# Mutating a minibinder against an ABC-three component system protein

The target was the ABC-three component systems C-terminal domain-containing protein from an unclassified Mesorhizobium.

Target sequence: MSQVAVLIEKLNAQIQSGEQVDSFIDALQMFVDHREDEEIVGLEDKLAYVGRSDEIKSALKKKELFQKKLMALEPFSSAQKIFAIFLSRIHEVFEAHIMHNGQALDRTSVECVVEEKIINPTIAEIDASVGSDHLLITHTLIKGMIFWLADRCWVRWH

Starting binder sequence: SRDARVAAWIDRNEDRLRALARDLGMTDEEIDRWLAFRRAKPIETGLQILRDLLPDRAEEIDAVLQ

Co-folded model of the target and the binder:
């Protein structure tokens, strides 16, 4: 059973019992902190810079969906851990395959990396679990996490 | 203390925080649980999330966290 599948079961139990945490775990806290080392700051400017201005409105809504889930579920340690795992995975994939490419990838190539290395593996992992009515991991929510990280300068498309 | 400053800020801004959470689509039960968490556990990381969601309060939040 995957680590995420175990955490989904624990989340369901924590919500039922009302057990809560008193802090963010270190890995999640890291992503909440903004990075200040990028010339183009913020989700809208980053999308415009790479010719994705048509996505701005949709991207802001997907970012808000993740922000809602983060706020609603952050009292539960298992939810914090699940989010930290996914955010770390996204950051590592962007660092390895998108941000450190010596040539800018075109939009289709970036989307292939995102689908193959982030979205499809994450959904497959969730589909192997019992699931949770309180945290439905969808394509839209994963995109929301990507856009949230971009807004906080943890990832970029250029 | 920082904890007392954070708790006071949350109390002072409760109506604004409830409006924010409702705009994001949280239920009344989720909002109550979230605010109880924020008051009981006035952690720096939680205010940093709010700083992004309430940019007009960012200076207040920074002052509270010092």
């Amino acid at each position: 059973m995957s680590q995420v599948a175990v955490l989904i079961e624990k989340l369901n139990a924590q919500i039922q019992s009302g057990e809560q945490v008193d802090s963010f775990i270190d890995a999640l806290q890291m992503f909440v902190d903004h990075r200040e080392d990028e010339e183009i700051v913020g989700l809208e400017d980053k999308l415009a810079y790479v010719g994705r201005s048509d996505e701005i409105k949709s991207a802001l809504k997907k970012k808000e969906l993740f922000q809602k889930k983060l706020m609603a579920l952050e009292p539960f340690s298992s939810a914090q851990k699940i989010f930290a795992i996914f955010l770390s995975r996204i950051h590592e994939v962007f660092e390895a395959h998108i941000m450190h490419n010596g040539q800018a990838l075109d939009r289709t190539s970036v989307e292939c990396v995102v689908e193959e290395k982030i979205i499809n593996p994450t959904i497959a992992e969730i589909d192997a679990s019992v699931g949770s009515d309180h945290l439905l991991i969808t394509h839209t929510l994963i995109k929301g996490m990507i856009f949230w990280l971009a807004d906080r300068c943890w990832v970029r498309w250029h | 203390s920082r904890d007392a400053r954070v708790a006071a800020w949350i109390d002072r801004n409760e109506d604004r925080l409830r409006a924010l959470a409702r705009d994001l689509g949280m239920t009344d039960e989720e909002i109550d649980r979230w605010l109880a968490f924020r008051r009981a556990k006035p952690i720096e990381t939680g205010l940093q999330i709010l700083r992004d969601l309430l940019p007009d309060r960012a200076e207040e939040i920074d002052a509270v966290l010092q």

All structures and binding effects described here were computed, not measured.

## F37Y + G46H

Binder F37, in helix 2, rested against target V21, E74 and P75, while G46 in helix 3 had no consistent contact. The mutant came out behind the starting design in the prediction.

Y37 touched target Q20, V21 and P75, and H46 hydrogen-bonded to target E74. The binder shifted, gaining some contacts with target M71 but losing others, as well as its backbone hydrogen bond to target K68. That rearrangement may have cost more than the new bonds returned.

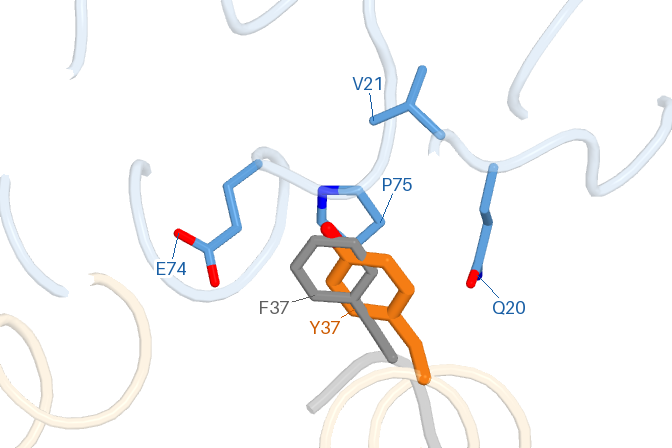
F37Y beside target Q20, V21, E74 and P75, with the old side chain gray, the new one orange and target residues blue. Each close-up shows one of several predicted models, with close polar atoms joined by dashes; some don't hold up in repeat predictions, and the text doesn't count them.

## W34F + T45F

Binder W34 in helix 2 lay against target M71. T45 in helix 3 touched target F24, Q29 and V32 and hydrogen-bonded to Q29. With both changed to phenylalanine, the modelled interface deteriorated.

The binder could not be placed reliably. A phenyl ring cannot replace threonine's hydrogen bond and may have been too bulky there, but neither mutation was tested alone.

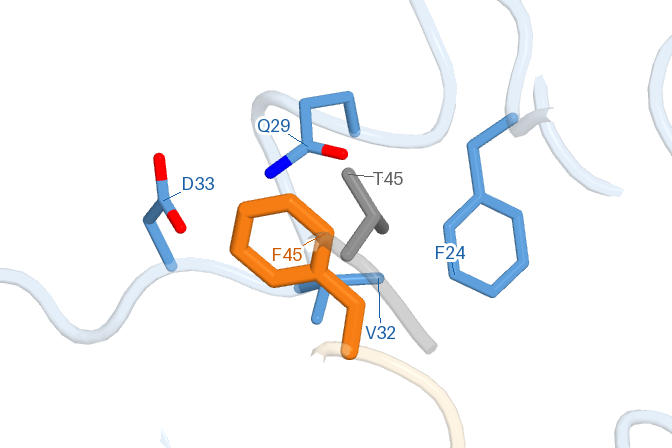
T45F among target F24, Q29, V32 and D33.

## E30P

Proline replaced binder E30, a helix 2 residue touching target A72. This mutant was expected to be a weaker binder than the starting design.

No dependable binding geometry emerged. Proline lacks a backbone amide hydrogen and restricts the chain's shape, so it may have disturbed the helix.

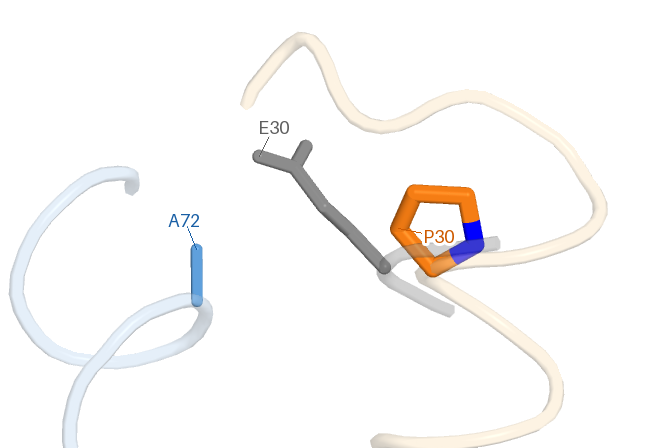
E30P near target A72, with the mutant overlaid on the earlier design's pose.

## R33P + I43V

Binder R33 in helix 2 contacted target F76, and loop residue I43 contacted target S23. The prediction put this pair behind, leaving the starting sequence as the best design so far.

P33 only grazed target Q20, and V43 had no persistent partner. Binder W34 and R38 gained hydrogen bonds to the target M71 backbone, while binder G25 lost its bond to target K68. A proline distorting helix 2 was a plausible cause, though I43V could have contributed.

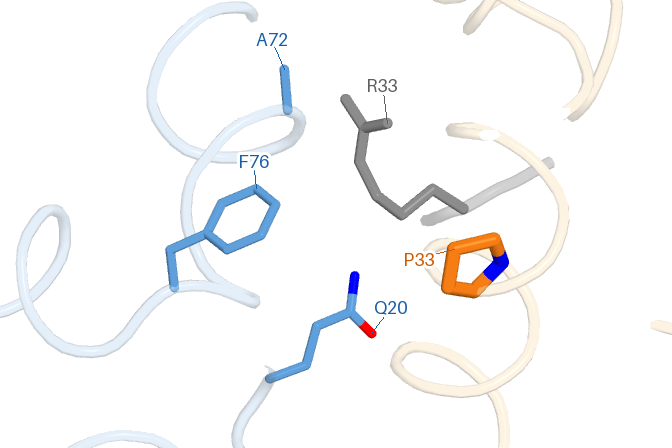
R33P with target Q20, A72 and F76.

## A21L + G46I

Binder A21 in helix 1 only brushed target M71, and G46 had no side chain to offer the target. The modelled interface improved greatly, and this mutant became the best design so far.

I46 sat against target M71 and E74, whereas L21 still hardly reached M71. Binder D23 gained a salt bridge to target K68, and binder W34 a hydrogen bond to the M71 backbone, although binder L24 and M26 lost contact with M71. Isoleucine probably filled empty space beside the nonpolar methionine, but the two mutations were never separated.

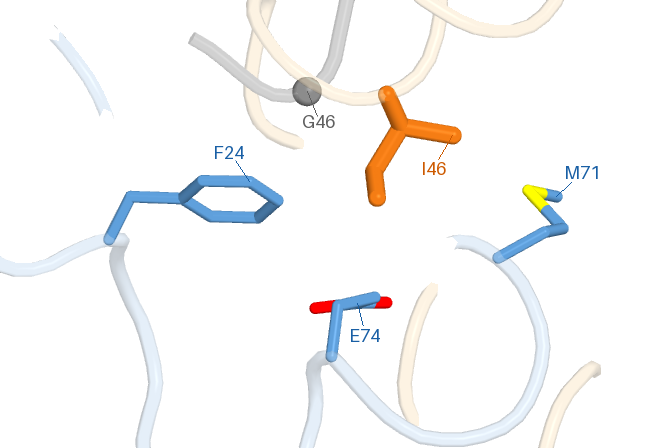
G46I beside target F24, M71 and E74.

## D52N

In the A21L + G46I design, binder D52 in helix 3 formed a salt bridge with target R152 and a hydrogen bond with target Q67, close to the like-charged target D151. Changing it to asparagine gave a much weaker predicted binder.

Its position on the target was uncertain. Asparagine keeps aspartate's size but drops the charge, suggesting that attraction to R152 mattered more than repulsion from D151.

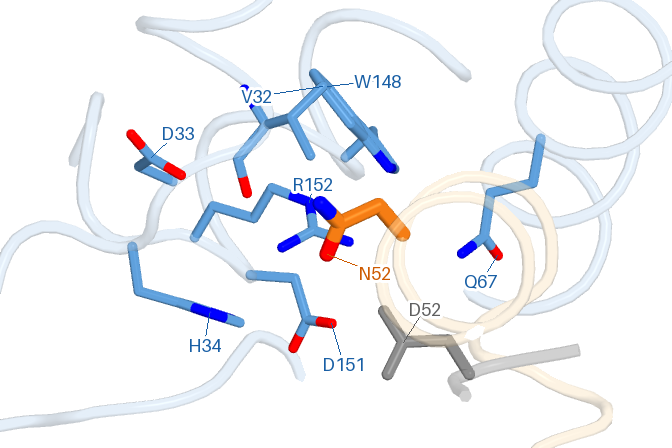
D52N superimposed on the earlier design's pose, with target residues including Q67, D151 and R152.

## T45S + D52N

Here the same change at binder D52 accompanied serine at T45, the neighbor of target F24, Q29 and V32. The mutant came out behind the best design so far in the prediction.

S45 kept the F24 contact and Q29 hydrogen bond but lost V32. N52 hydrogen-bonded to target D151 instead of engaging target Q67 and R152. The missing salt bridge was again a likely cost, though the contacts did not clearly explain why the setback was smaller than with D52N alone.

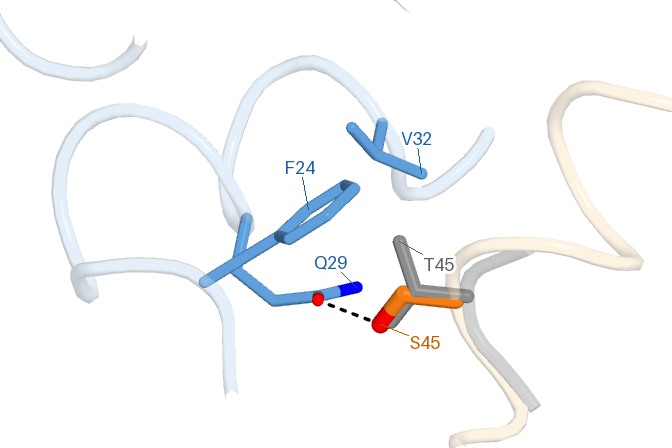
T45S with target F24, Q29 and V32.

## L24M + E30M

Binder L24 in helix 1 leaned on target K68, K69 and A72, while E30 skimmed target H134. With methionine at both positions, the modelled interface deteriorated.

M24 touched target K68, M71 and A72, and M30 settled against H134, but binder W34 lost a hydrogen bond to target E74. Ordering two flexible side chains may have cost more than their contacts provided.

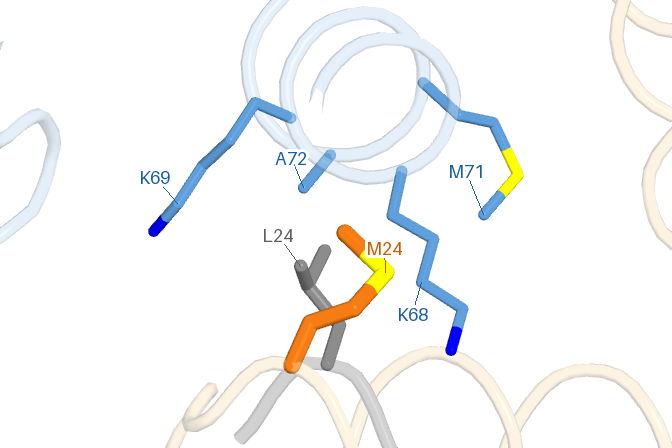
L24M beside target K68, K69, M71 and A72.

## W34F + R38M

Binder W34 contacted target M71 and P75 and hydrogen-bonded to the M71 backbone and target E74. Binder R38, one turn along helix 2, formed a salt bridge with E74 and a hydrogen bond to the target D22 backbone. This mutant fell far behind in the prediction.

No trustworthy arrangement of the complex was found. Neither new side chain can donate those hydrogen bonds or supply a positive charge, so the pair probably dismantled the polar network around E74.

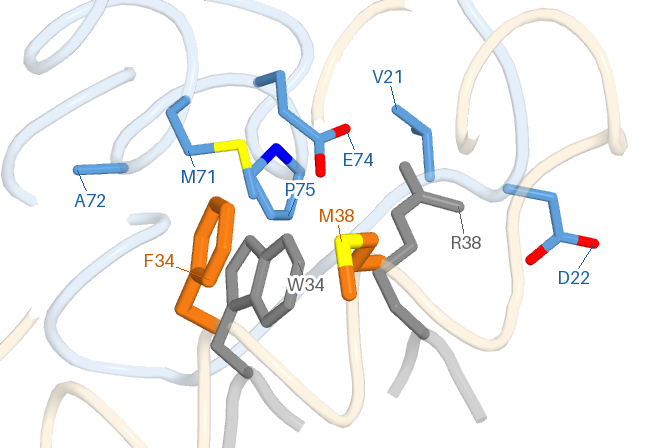
W34F + R38M overlaid on the earlier design's pose, with target V21, D22, M71, A72, E74 and P75.

## T45S

Serine alone now replaced binder T45, which touched target F24, Q29 and V32. Predicted binding was essentially unchanged, and A21L + G46I remained the best design so far.

S45 retained the F24 contact and the Q29 hydrogen bond. Serine keeps threonine's hydroxyl but lacks its methyl group, so the methyl and the V32 contact appeared dispensable.

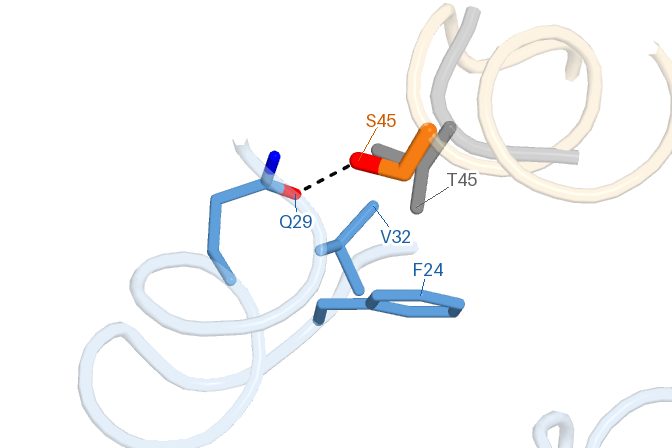
T45S next to target F24, Q29 and V32.

## V6I + L24V

Both positions lay in binder helix 1, where V6 had no regular target contact and L24 met target K68, K69 and A72. The mutant was expected to be a stronger binder, and both mutations were carried forward.

I6 still made no lasting contact, and V24 kept K68 and K69. Binder L20 now reached target M71, and binder L21 nestled against M71 and A72, although some polar links disappeared, including the salt bridge from binder K41 to target D22. The smaller valine may have let helix 1 sit closer, but an indirect effect of V6I was also possible.

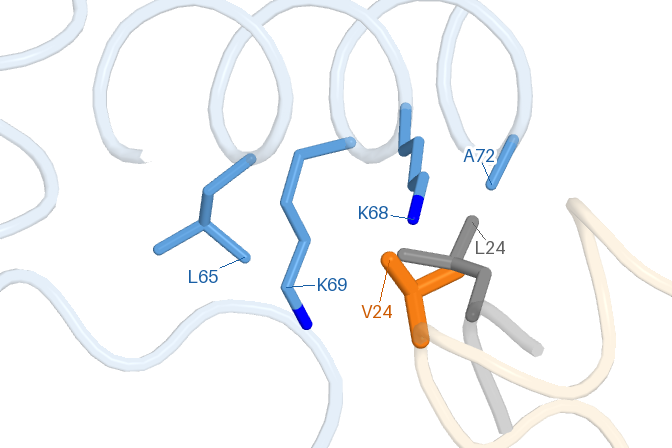
L24V with target L65, K68, K69 and A72.

## W34L

In this updated design, binder W34 covered target M71, A72 and P75 and hydrogen-bonded to the M71 backbone. The leucine mutant came out about level in the prediction and was not kept.

L34 touched only P75, while binder I43 gained a contact with target S23. The contacts did not readily explain such tolerance, but the indole ring and its hydrogen bond seemed unnecessary in this background.

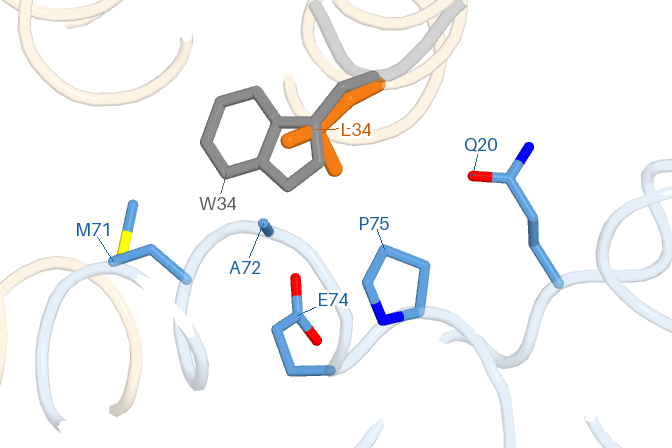
W34L beside target Q20, M71, A72, E74 and P75.

## R38L + L53I

Binder R38 hydrogen-bonded to the backbone of target V21 and D22 and paired with target E74. L53 in helix 3 lay against target Q67 and K68. The modelled interface deteriorated sharply.

The mutant could not be docked with confidence. Leucine cannot reproduce arginine's polar interactions, making R38L the likelier cause, although the beta-branched I53 might also have fitted poorly.

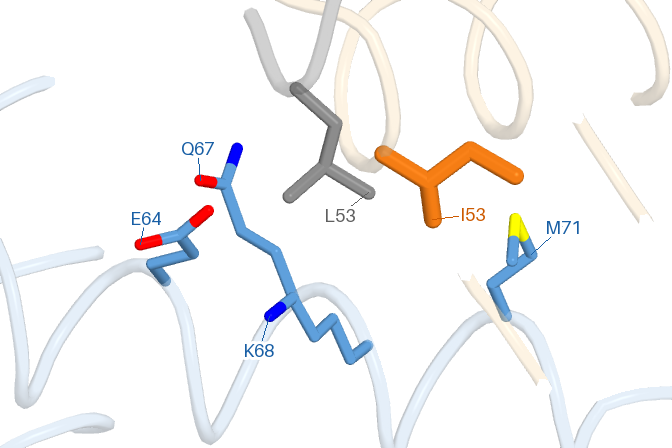
L53I placed on the earlier design's pose, with target E64, Q67, K68 and M71.

## T45S in the V6I + L24V background

Binder T45 still contacted target F24, Q29 and V32 when serine was tried in this newer design. The mutant came out ahead in the prediction and became the best design so far.

S45 again kept F24 and the Q29 hydrogen bond. Elsewhere, binder L17 reached target M71, K41 regained its salt bridge to target D22, and Q48 regained a hydrogen bond to target D33, while binder E30 lost one to target H134. The smaller side chain may have allowed a subtle settling. Since the same mutation had been neutral earlier, its value seemed to depend on the surrounding sequence.

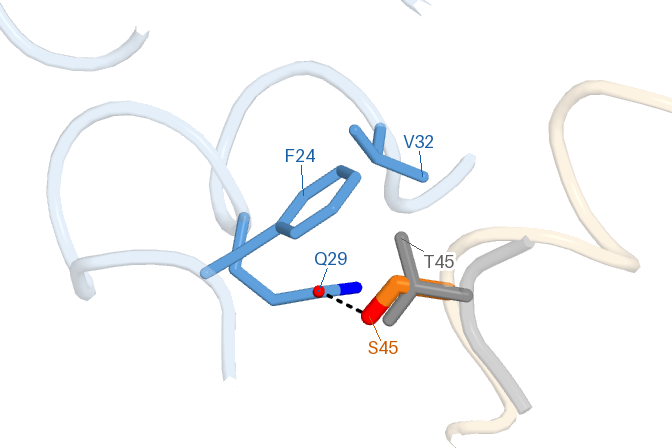
T45S alongside target F24, Q29 and V32.

## L21I

Binder L21, by now resting on target M71 and A72, was changed to its isomer isoleucine. The result was expected to be a far weaker binder.

I21 kept M71 but lost A72, and binder L17 also lost M71. Moving the branch closer to the backbone probably spoiled the fit of helix 1, even with side-chain volume unchanged.

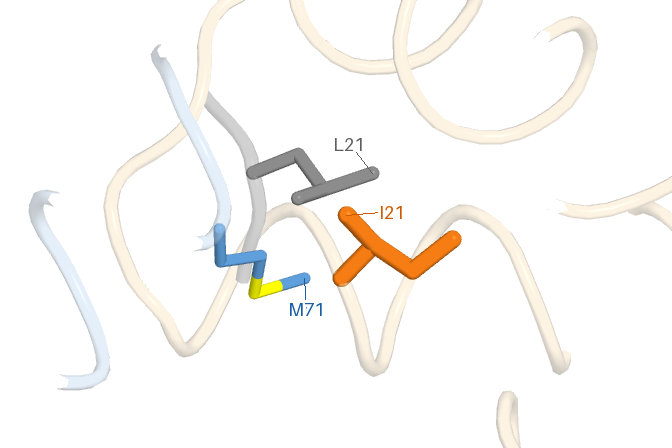
L21I near target M71, with the old binder overlaid on the new pose.

## E30D + R38F

Binder E30 made only glancing contact with target H134, whereas R38 held target E74 and the backbone of target V21 and D22. The prediction placed this mutant far behind the best design so far.

Its binding mode was unresolved. Phenylalanine offers neither charge nor side-chain hydrogen-bond donors, so losing R38 was the probable cause. Every mutant lacking that arginine did much worse, although each carried a second mutation.

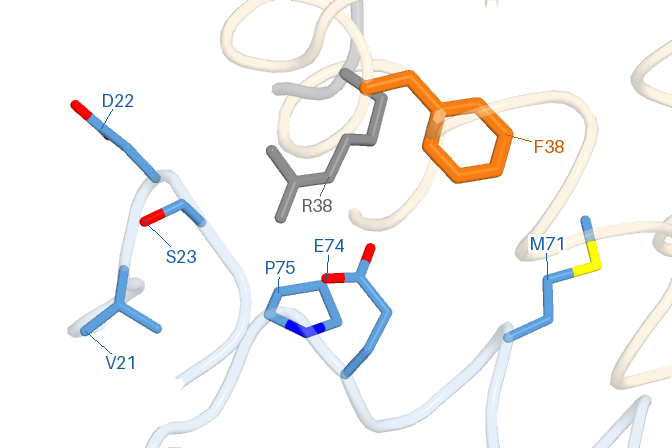
R38F superimposed on the earlier design's pose, with target V21, D22, S23, M71, E74 and P75.

## The final design and what the predictions favored

The best design overall carried V6I + A21L + L24V + T45S + G46I. It came out far ahead of the starting design in the prediction, with a confidently modelled interface.

Final binder sequence: SRDARIAAWIDRNEDRLRALLRDVGMTDEEIDRWLAFRRAKPIESILQILRDLLPDRAEEIDAVLQ

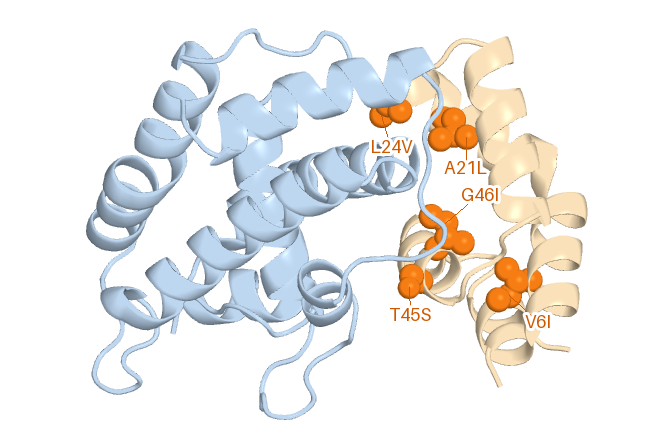
The whole final complex, with the target pale blue, the binder pale orange and side chains that differ from the start as orange spheres.

The predictions favored a close nonpolar fit around target M71 and A72, supplied by binder L17, L20, L21, M26, W34, I46 and L50. Shape mattered: binder position 21 strongly preferred leucine to isoleucine, while position 34 tolerated leucine. Isoleucine at 46 and valine at 24 each arrived in a favorable pair.

Around that patch, the predictions favored complementary charges, especially binder D52 facing target R152 and, on less direct evidence, binder R38 facing target E74 and nearby backbone. Binder D23 and K41 added salt bridges to target K68 and D22. Binder position 45 suited a small hydroxyl side chain that could bond to target Q29.

The predictions argued against neutralizing binder D52 or putting proline in helix 2. Judging from double mutants only, they also disfavored nonpolar replacements for binder R38, a bulky ring at 45, histidine at 46 and methionines at 24 and 30.